Shikimate kinase and a three-helix minibinder: questions about one interface

What does this patch of shikimate kinase ask of a binder? The target here, the enzyme from Eubacteriales, sets greasy side chains (M11, I44, F48, L117, L118, I124, L125) among charges of both signs: D34, E38, E49 and E52 are acidic, while K46, R56, K130 and R132 are basic. A binder has to cover the first group without leaving the second unpaired. The binder is an 83-residue minibinder, and all three of its helices take part in the interface. Both the structures and the effects described below come from computation on modelled interfaces; no experiment has tested them.

Target sequence: MKSNIVLIGLMGSGKTTIGKKLSKLLNMKFVDVDQFIEEQFGLITKLFEKGEEYFRNIESKAVELLSSHKNSVISTGGGVVLRPKNISQLKQDGLVFYLDRPIEDIIKTVNSETRPLLKNGREILYNLRKVREPLYIQYCDYHINNVVMNNAISKIISIYKQQMNNTVD

Starting design, the first working design: MEEEEEEISEEEIRKLLRAMGKIFRELGEKGDVEGLARVIKVMNRMLERIPNERLKVMFVSMFGERLLYAIRYLERRQKRKRQ

This is the structural model for those sequences.
């Protein structure tokens, strides 16, 4: 029986915010793969400086370590879907939810000082979604549109509780 | 002569992305939002020079994610500075 909720999707799709709320509402642990990486290995921006493959190896190691959790909400980085083994490990004990948030909503959520960076990068963000979305759809168990956060949370809870079937005493 | 094509190779893309990662980190540590914006504009123009879809996918995947992490870093740094 799968006890974890795994959140995949672009950075800014609401994985951390929704994940924390889910963990409180369901009385589960909250685990953030990117936060774990930064606590154990250093800033992700610095890890990327050493190369893409270097970061992906660290990310895969973090997924391996964190996928053994039980009754946990696991928020993942946007690139975990680039390695199929990451997904297979996360699926062993978890249901995978793709949080799909419109690019324009992602841009609106950053503060006013940094928002121009995302606006200048709008084309890159739309292209990133275009190349990543097929992988998110391929690997997810459930596709959740995060236009209204409370609706996304309610839908995830409903699906999770249905799948868990907590009838055992 | 002047028959050089301005097509960017996979190896050049990989070198550019490594250098960009360092630049993004350094500018982010300085809080240099304007510098980051200029780098983003340069990278948008480089995207136009990429000759095939597979290389565009690689470029976008690697650059886009670095952009998002750099913004996350800047926002966390700015929140800390408002102390």
């Amino acid at each position: 029986m799968k006890s974890n909720i795994v959140l995949i999707g672009l950075m800014g799709s609401g994985k951390t915010t929704i994940g924390k709320k889910l963990s409180k509402l369901l009385n589960m642990k909250f685990v953030d793969v990117d936060q774990f990486i930064e606590e154990q290995f250093g800033l992700i921006t610095k890890l990327f400086e050493k190369g893409e493959e270097y970061f992906r190896n660290i990310e895969s190691k973090a997924v391996e370590l964190l996928s053994s959790h039980k009754n946990s909400v696991i928020s993942t980085g946007g690139g975990v879907v680039l390695r199929p083994k990451n997904i297979s490990q996360l699926k062993q004990d978890g249901l995978v939810f793709y949080l799909d948030r419109p690019i324009e909503d992602i841009i609106k959520t950053v503060n006013s000082e940094t928002r121009p960076l995302l606006k200048n990068g709008r084309e890159i963000l739309y292209n990133l979604r275009k190349v990543r979305e097929p992988l998110y759809i391929q690997y997810c168990d459930y596709h959740i549109n995060n236009v209204v956060m409370n609706n996304a949370i309610s839908k995830i809870i409903s699906i999770y509780k249905q799948q868990m079937n907590n009838t055992v005493d | 002569m002047e028959e050089e094509e301005e097509e960017i190779s996979e190896e050049e893309i990989r070198k550019l992305l490594r250098a960009m990662g360092k630049i993004f980190r350094e500018l982010g540590e300085k809080g240099d939002v304007e510098g980051l914006a200029r780098v983003i504009k340069v990278m948008n123009r480089m995207l136009e020079r990429i000759p095939n879809e597979r290389l565009k996918v690689m470029f976008v995947s690697m650059f886009g994610e670095r952009l998002l992490y750099a913004i996350r870093y800047l926002e966390r740094r700015q929140k800390r500075k408002r102390q």

1. Problem: V57 sits early in the binder's helix 3, packing on the target's V131. What happens if V57G removes its side chain? Solution: The variant is expected to enhance affinity, and it becomes the working design. G57 now only grazes V131, while the binder's R25 gains a contact with T45. The contacts do not explain the gain, since a greasy contact is lost and little replaces it.

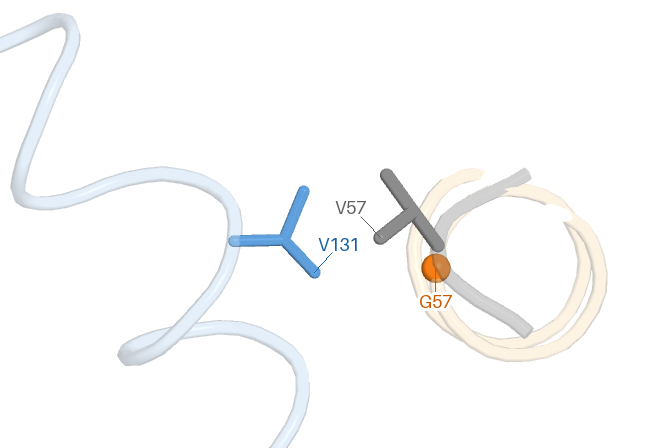
Close-up of V57G near the target's V131, with the old side chain in gray, the new one in orange and the target in blue. The close-ups each come from a single predicted structure, whose polar contacts are dashed; only those that persist from model to model count as bonds in the text.

2. Problem: Three changes fall on helix 2 and one near the end of helix 3. V33 packs on L117, N44 hydrogen-bonds to the backbone of N120, L47 packs on E123, and Q78 hydrogen-bonds to N111 and E113. Can V33L, N44Q, L47H and Q78M replace them together? Solution: The set is predicted to be tolerated, with no clear change, so the working design stays. Q44 keeps the bond to N120 and adds packing on I124, H47 moves to I124, and M78 packs on E113 and T114. L33 makes only light contact with L117 and E113. Probably the new packing offsets the hydrogen bonds lost at 78.

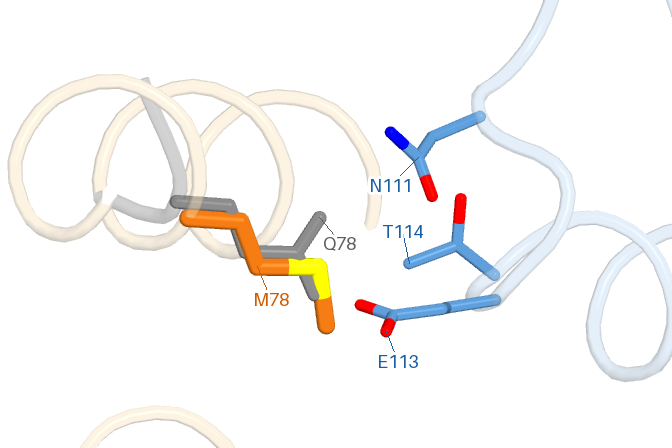
Close-up of Q78M with the target's N111, E113 and T114.

3. Problem: L36 on helix 2 packs on L117. On helix 3, V60 packs on N127, G64 lies lightly against I124 and L128, and R66 packs on F48, bonds to its backbone and pairs with E52. What do L36V, V60S, G64I and R66N do as a group? Solution: The modelled interface deteriorates sharply, and the working design is kept. V36 still reaches L117, S60 shifts to L128, and I64 packs on M11, I124 and L125, but N66 hardly meets the target, and S61 loses its backbone hydrogen bond to R132. One possible cause is the bulk of I64 where glycine had been; the four changes cannot be separated.

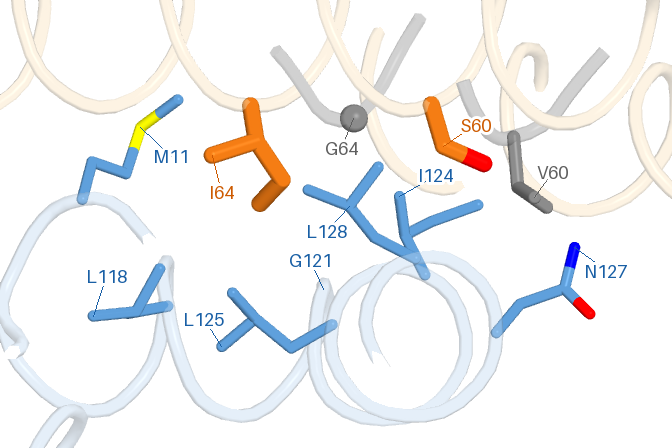
Close-up of V60S and G64I with the target's M11, L118, G121, I124, L125, N127 and L128.

4. Problem: R25 on helix 1 packs on T45 and K46 and pairs with E49. N44 bonds to the N120 backbone, E53 on helix 3 sits lightly near K130, and R66 contacts F48 and E52. Can the interface take R25L, N44T, E53V and R66E at once? Solution: It ranks about level with the working design, which is retained. L25 packs on T45 and E49, T44 on E123, and E66 on F48, while V53 has no steady partner. Two salt bridges to the target's acids disappear, yet R82 gains one with E113. Perhaps the greasy contact of L25 makes up for part of the lost charge pairing.

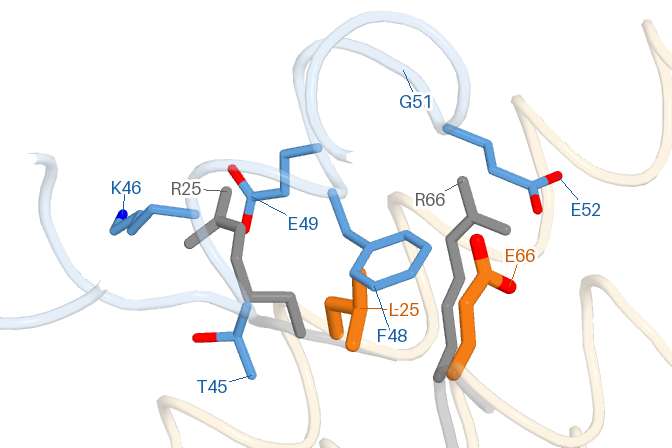
Close-up of R25L and R66E with the target's T45, K46, F48, E49, G51 and E52.

5. Problem: Y73, on helix 3, packs on the loop residue L43. How much does the binder depend on that ring, if Y73A takes it away? Solution: Very little, it seems: the change is predicted to be tolerated, without a gain, and the working design stands. A73 has no steady contact, though R72 picks up a salt bridge with D34. That new charge pair may compensate for the missing ring.

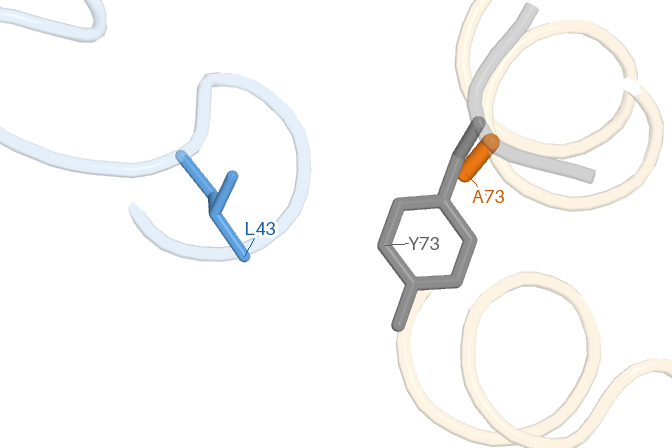
Close-up of Y73A beside the target's L43.

6. Problem: K41 on helix 2 lies lightly against N120, G57 grazes V131, and M62 packs on E52. Y69, in the middle of helix 3, packs on M11, D34, I44 and F48 and hydrogen-bonds to D34. What follows from K41R, G57A, M62L and Y69E? Solution: The variant is expected to be a weaker binder and is not carried forward. R41 bonds to N120, A57 packs on V131, and L62 still meets E52. E69 keeps only M11 and I44 and faces the like charges of D34 and E38. Repulsion there is a plausible cause, though the other changes may contribute.

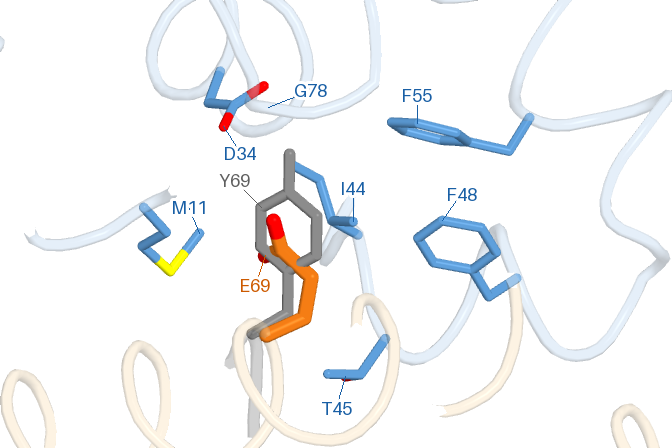
Close-up of Y69E with the target's M11, D34, I44, T45, F48, F55 and G78.

7. Problem: R25 packs on T45 and K46 and pairs with E49, V33 packs on L117, N44 bonds to the N120 backbone, and V60 packs on N127. Do R25F, V33L, N44Q and V60A suit these places better or worse? Solution: The modelled interface improves, and this variant becomes the working design. F25 packs on T45 and F48, L33 on E113, and A60 still on N127. Q44 bonds to the backbone of N120, R122 and E123 and packs on G121, E123 and I124. The longer amide of Q44 probably helps it reach more partners, but the gain belongs to the set, not to any one change.

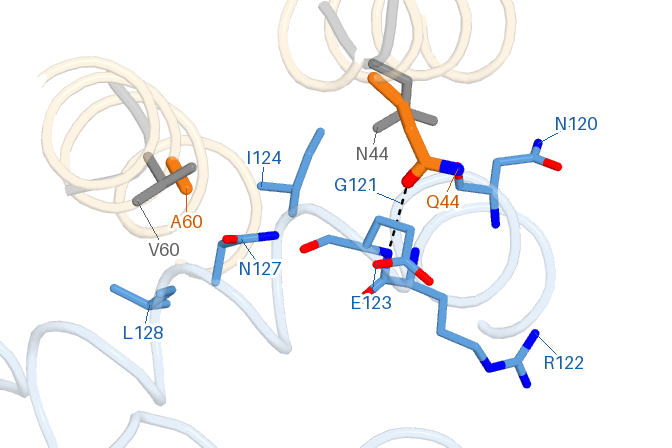
Close-up of N44Q and V60A with the target's N120, G121, R122, E123, I124, N127 and L128.

8. Problem: Q78, near the end of helix 3, hydrogen-bonds to N111 and E113. Is a positive charge, Q78K, a fair exchange? Solution: The change is predicted to be neutral, and the working design is unchanged. K78 forms a salt bridge with E113 but gives up N111. One attraction seems to stand in for the other.

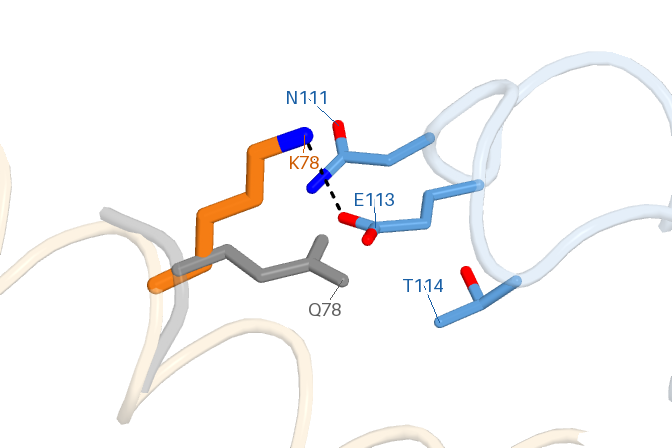
Close-up of Q78K with the target's N111, E113 and T114.

9. Problem: K22 on helix 1 packs on E49. On helix 2, I40 packs on L117 and N120, M43 lies lightly on I124, and Q44 holds its backbone hydrogen bonds. What becomes of the site with K22H, I40N, M43F and Q44I? Solution: The combination is predicted to be strongly damaging, so the working design remains. H22 keeps E49 and adds a hydrogen bond, and N40 bonds to the L117 backbone, but F43 finds no steady contact and I44 touches only I124. Isoleucine's side chain cannot hydrogen-bond, which likely contributes, though the changes came together.

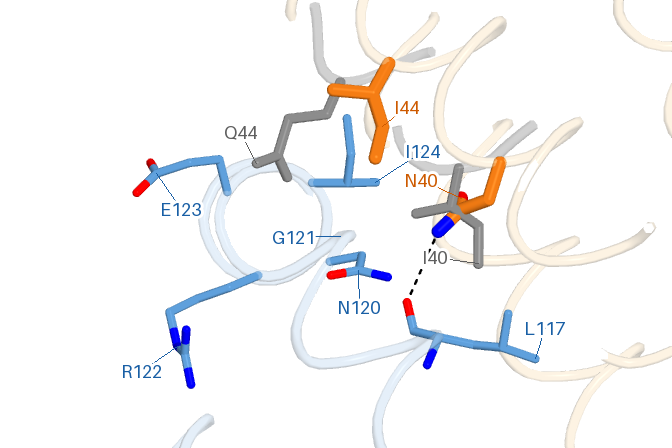
Close-up of Q44I and I40N with the target's L117, N120, G121, R122, E123 and I124.

10. Problem: I40 packs on L117 and N120. On helix 3, E65 packs on F48, pairs with R56 and R132 and bonds to the G79 backbone; R72 packs on M11 and pairs with E38; Y73 lies lightly on L43. How do I40K, E65D, R72W and Y73F fare? Solution: This variant ranks far worse and is set aside. K40 bonds to the backbone of L117 and N120, W72 packs on D34 and E38, and F73 on L43. D65 keeps both arginines but loses F48 and G79. Its shorter side chain may be part of the trouble, although no single change can be blamed.

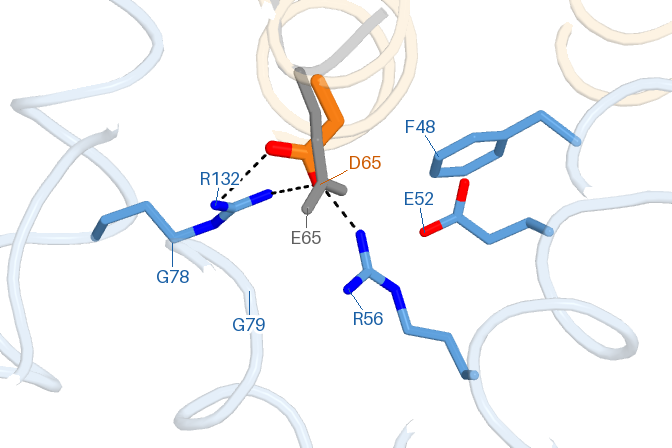
Close-up of E65D with the target's F48, E52, R56, G78, G79 and R132.

11. Problem: L36 packs on L117, Q44 bonds to three backbone positions, Y69 packs on four residues and bonds to D34, and R82, near the binder's end, grazes N111. What do L36F, Q44L, Y69F and R82Y change? Solution: Affinity is expected to be reduced, and the working design holds. F36 still meets L117, L44 packs on E123 and I124, and Y82 has no steady contact. F69 keeps all four packing partners but not the hydrogen bond. Neither L44 nor F69 can hydrogen-bond through its side chain, a likely shared cost.

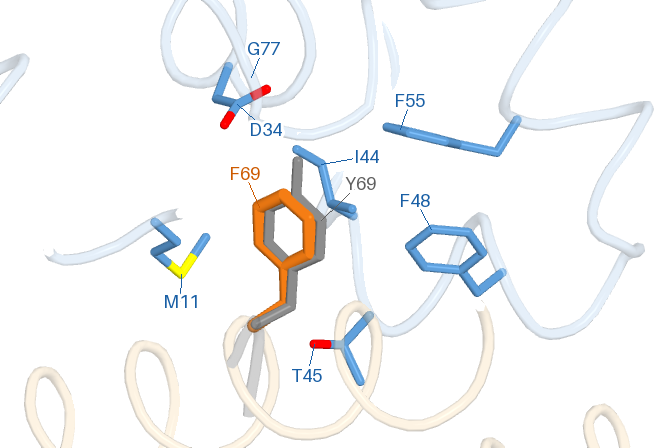
Close-up of Y69F with the target's M11, D34, I44, T45, F48, F55 and G77.

12. Problem: L47, late in helix 2, packs on E123, I124 and N127. Does L47H, a more polar ring, fit as well? Solution: About as well: it is predicted to be tolerated, and the working design is kept. H47 packs on I124 and N127 and hydrogen-bonds to N127. Q44 loses its bond to N120, and E29 its salt bridge with K46. The new polar contact may balance these losses.

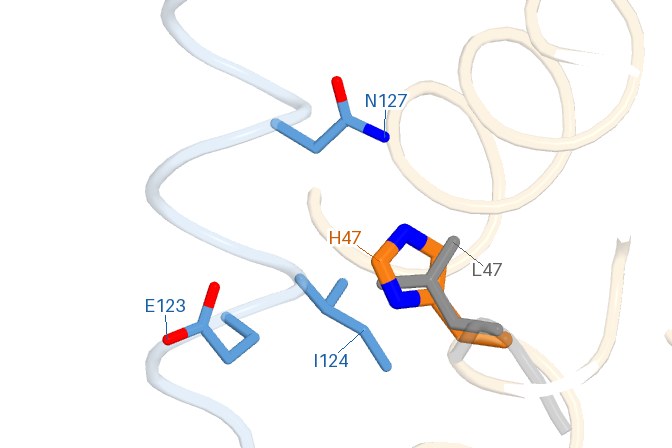
Close-up of L47H with the target's E123, I124 and N127.

13. Problem: R18 on helix 1 only grazes E49. Does reversing its charge with R18E matter? Solution: The variant ranks level with the working design, which stays. E18 lies lightly against G51 and E52, and K41 loses its packing on N120. A side chain so loosely engaged probably has little influence.

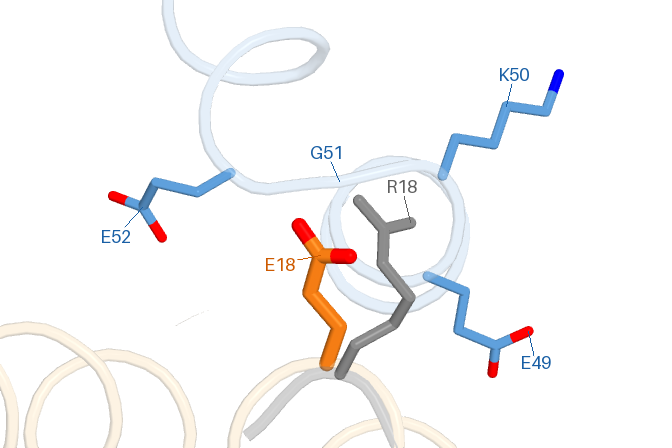
Close-up of R18E with the target's E49, K50, G51 and E52.

14. Problem: F25 packs on T45 and F48, Q44 bonds to the backbone of N120, R122 and E123, S61 on helix 3 hydrogen-bonds to R132, and G64 grazes I124 and L128. Can F25I, Q44E, S61N and G64Y take over? Solution: The modelled interface deteriorates badly, and the set is dropped. I25 packs on T45 and E49, N61 keeps R132, and Y64 packs on I124 and L128, but E44 only brushes N120 and I124. Losing the hydrogen bonds of Q44 is a likely contributor, not a proven one.

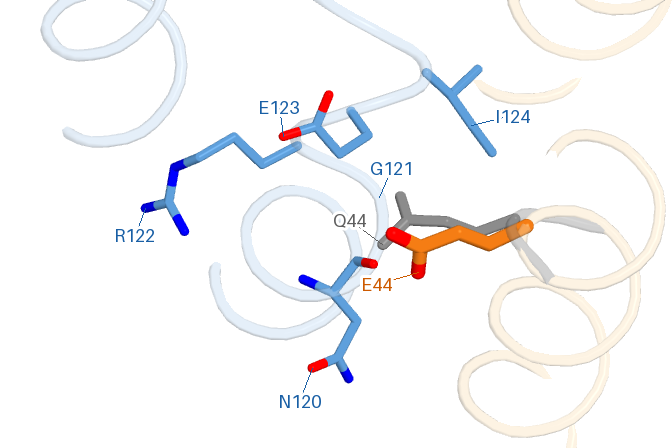
Close-up of Q44E with the target's N120, G121, R122, E123 and I124.

15. Problem: G57 barely meets V131. Would the large aromatic ring of G57W make better use of the spot? Solution: It is expected to be a weaker binder, so glycine stays. W57 does pack on V131, but E53 loses its salt bridge with K130 and E29 loses the one with K46. The bulk probably costs more than the added contact returns.

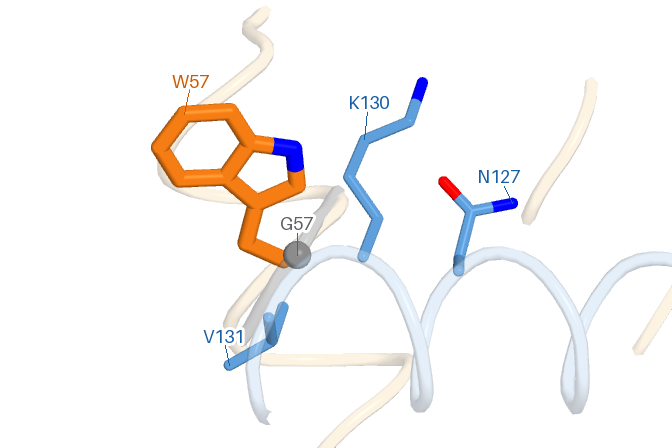
Close-up of G57W with the target's N127, K130 and V131.

16. Problem: K56, early in helix 3, lies lightly near N127. What does the charge reversal K56D do? Solution: The change is predicted to be highly damaging, and the working design stands. D56 still only grazes N127, while E29 loses K46, K41 loses N120 and Q44 loses its packing on E123. These contacts do not clearly explain so large a drop.

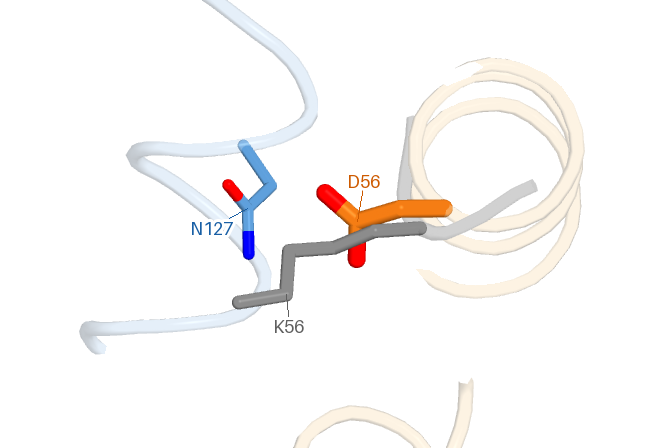
Close-up of K56D beside the target's N127.

17. Problem: L67 on helix 3 packs on L118. Is the slightly smaller L67V enough? Solution: The variant ranks worse and is not adopted. V67 barely reaches L118, and E29 loses its salt bridge with K46. The shorter side chain probably fills the greasy contact less well.

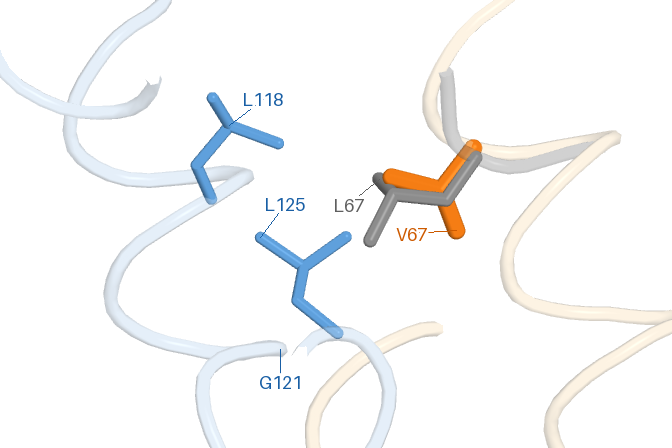
Close-up of L67V with the target's L118, G121 and L125.

The best design overall is therefore the variant from the seventh question. It carries R25F, V33L, N44Q, V57G and V60A, and is predicted to be a far stronger binder than the starting design.

Final design: MEEEEEEISEEEIRKLLRAMGKIFFELGEKGDLEGLARVIKVMQRMLERIPNERLKGMFASMFGERLLYAIRYLERRQKRKRQ

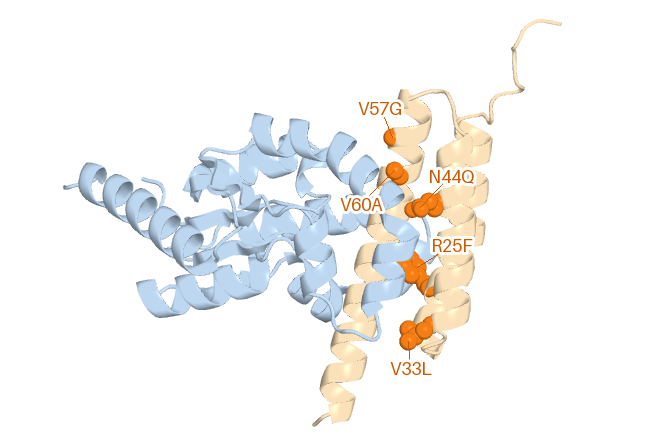
The whole final complex, with the target in pale blue, the binder in pale orange and the side chains that differ from the start as orange spheres.

What does this target want from a binder? The predictions favor a helix 3 that mixes greasy and charged side chains. L67 should stay large enough to fill the contact with L118, as its single change shows. Y69 appears to need both its ring and its hydrogen bond to D34; glutamate and phenylalanine there both came in weaker sets. E65 serves R56 and R132, and shortening it is suspect. R72 and R76 pair with E38, but R76 was never varied and R72 only within a poor set.

On helix 2, position 44 favors a long, neutral, polar side chain that can reach the backbone from N120 to E123. Isoleucine, leucine and glutamate there all fell in losing sets. I40 is best left greasy against L117, with the same caution. On helix 1, phenylalanine at 25 belongs to the winning set.

Position 57 favors glycine: tryptophan alone weakens the prediction, and alanine did no better in company. Avoid bulk at G64, where both larger residues came in poor sets, and avoid a negative charge at K56, even though its contacts do not say why. Positions 18, 47, 73 and 78 look more forgiving, since each accepted a single change with no clear loss.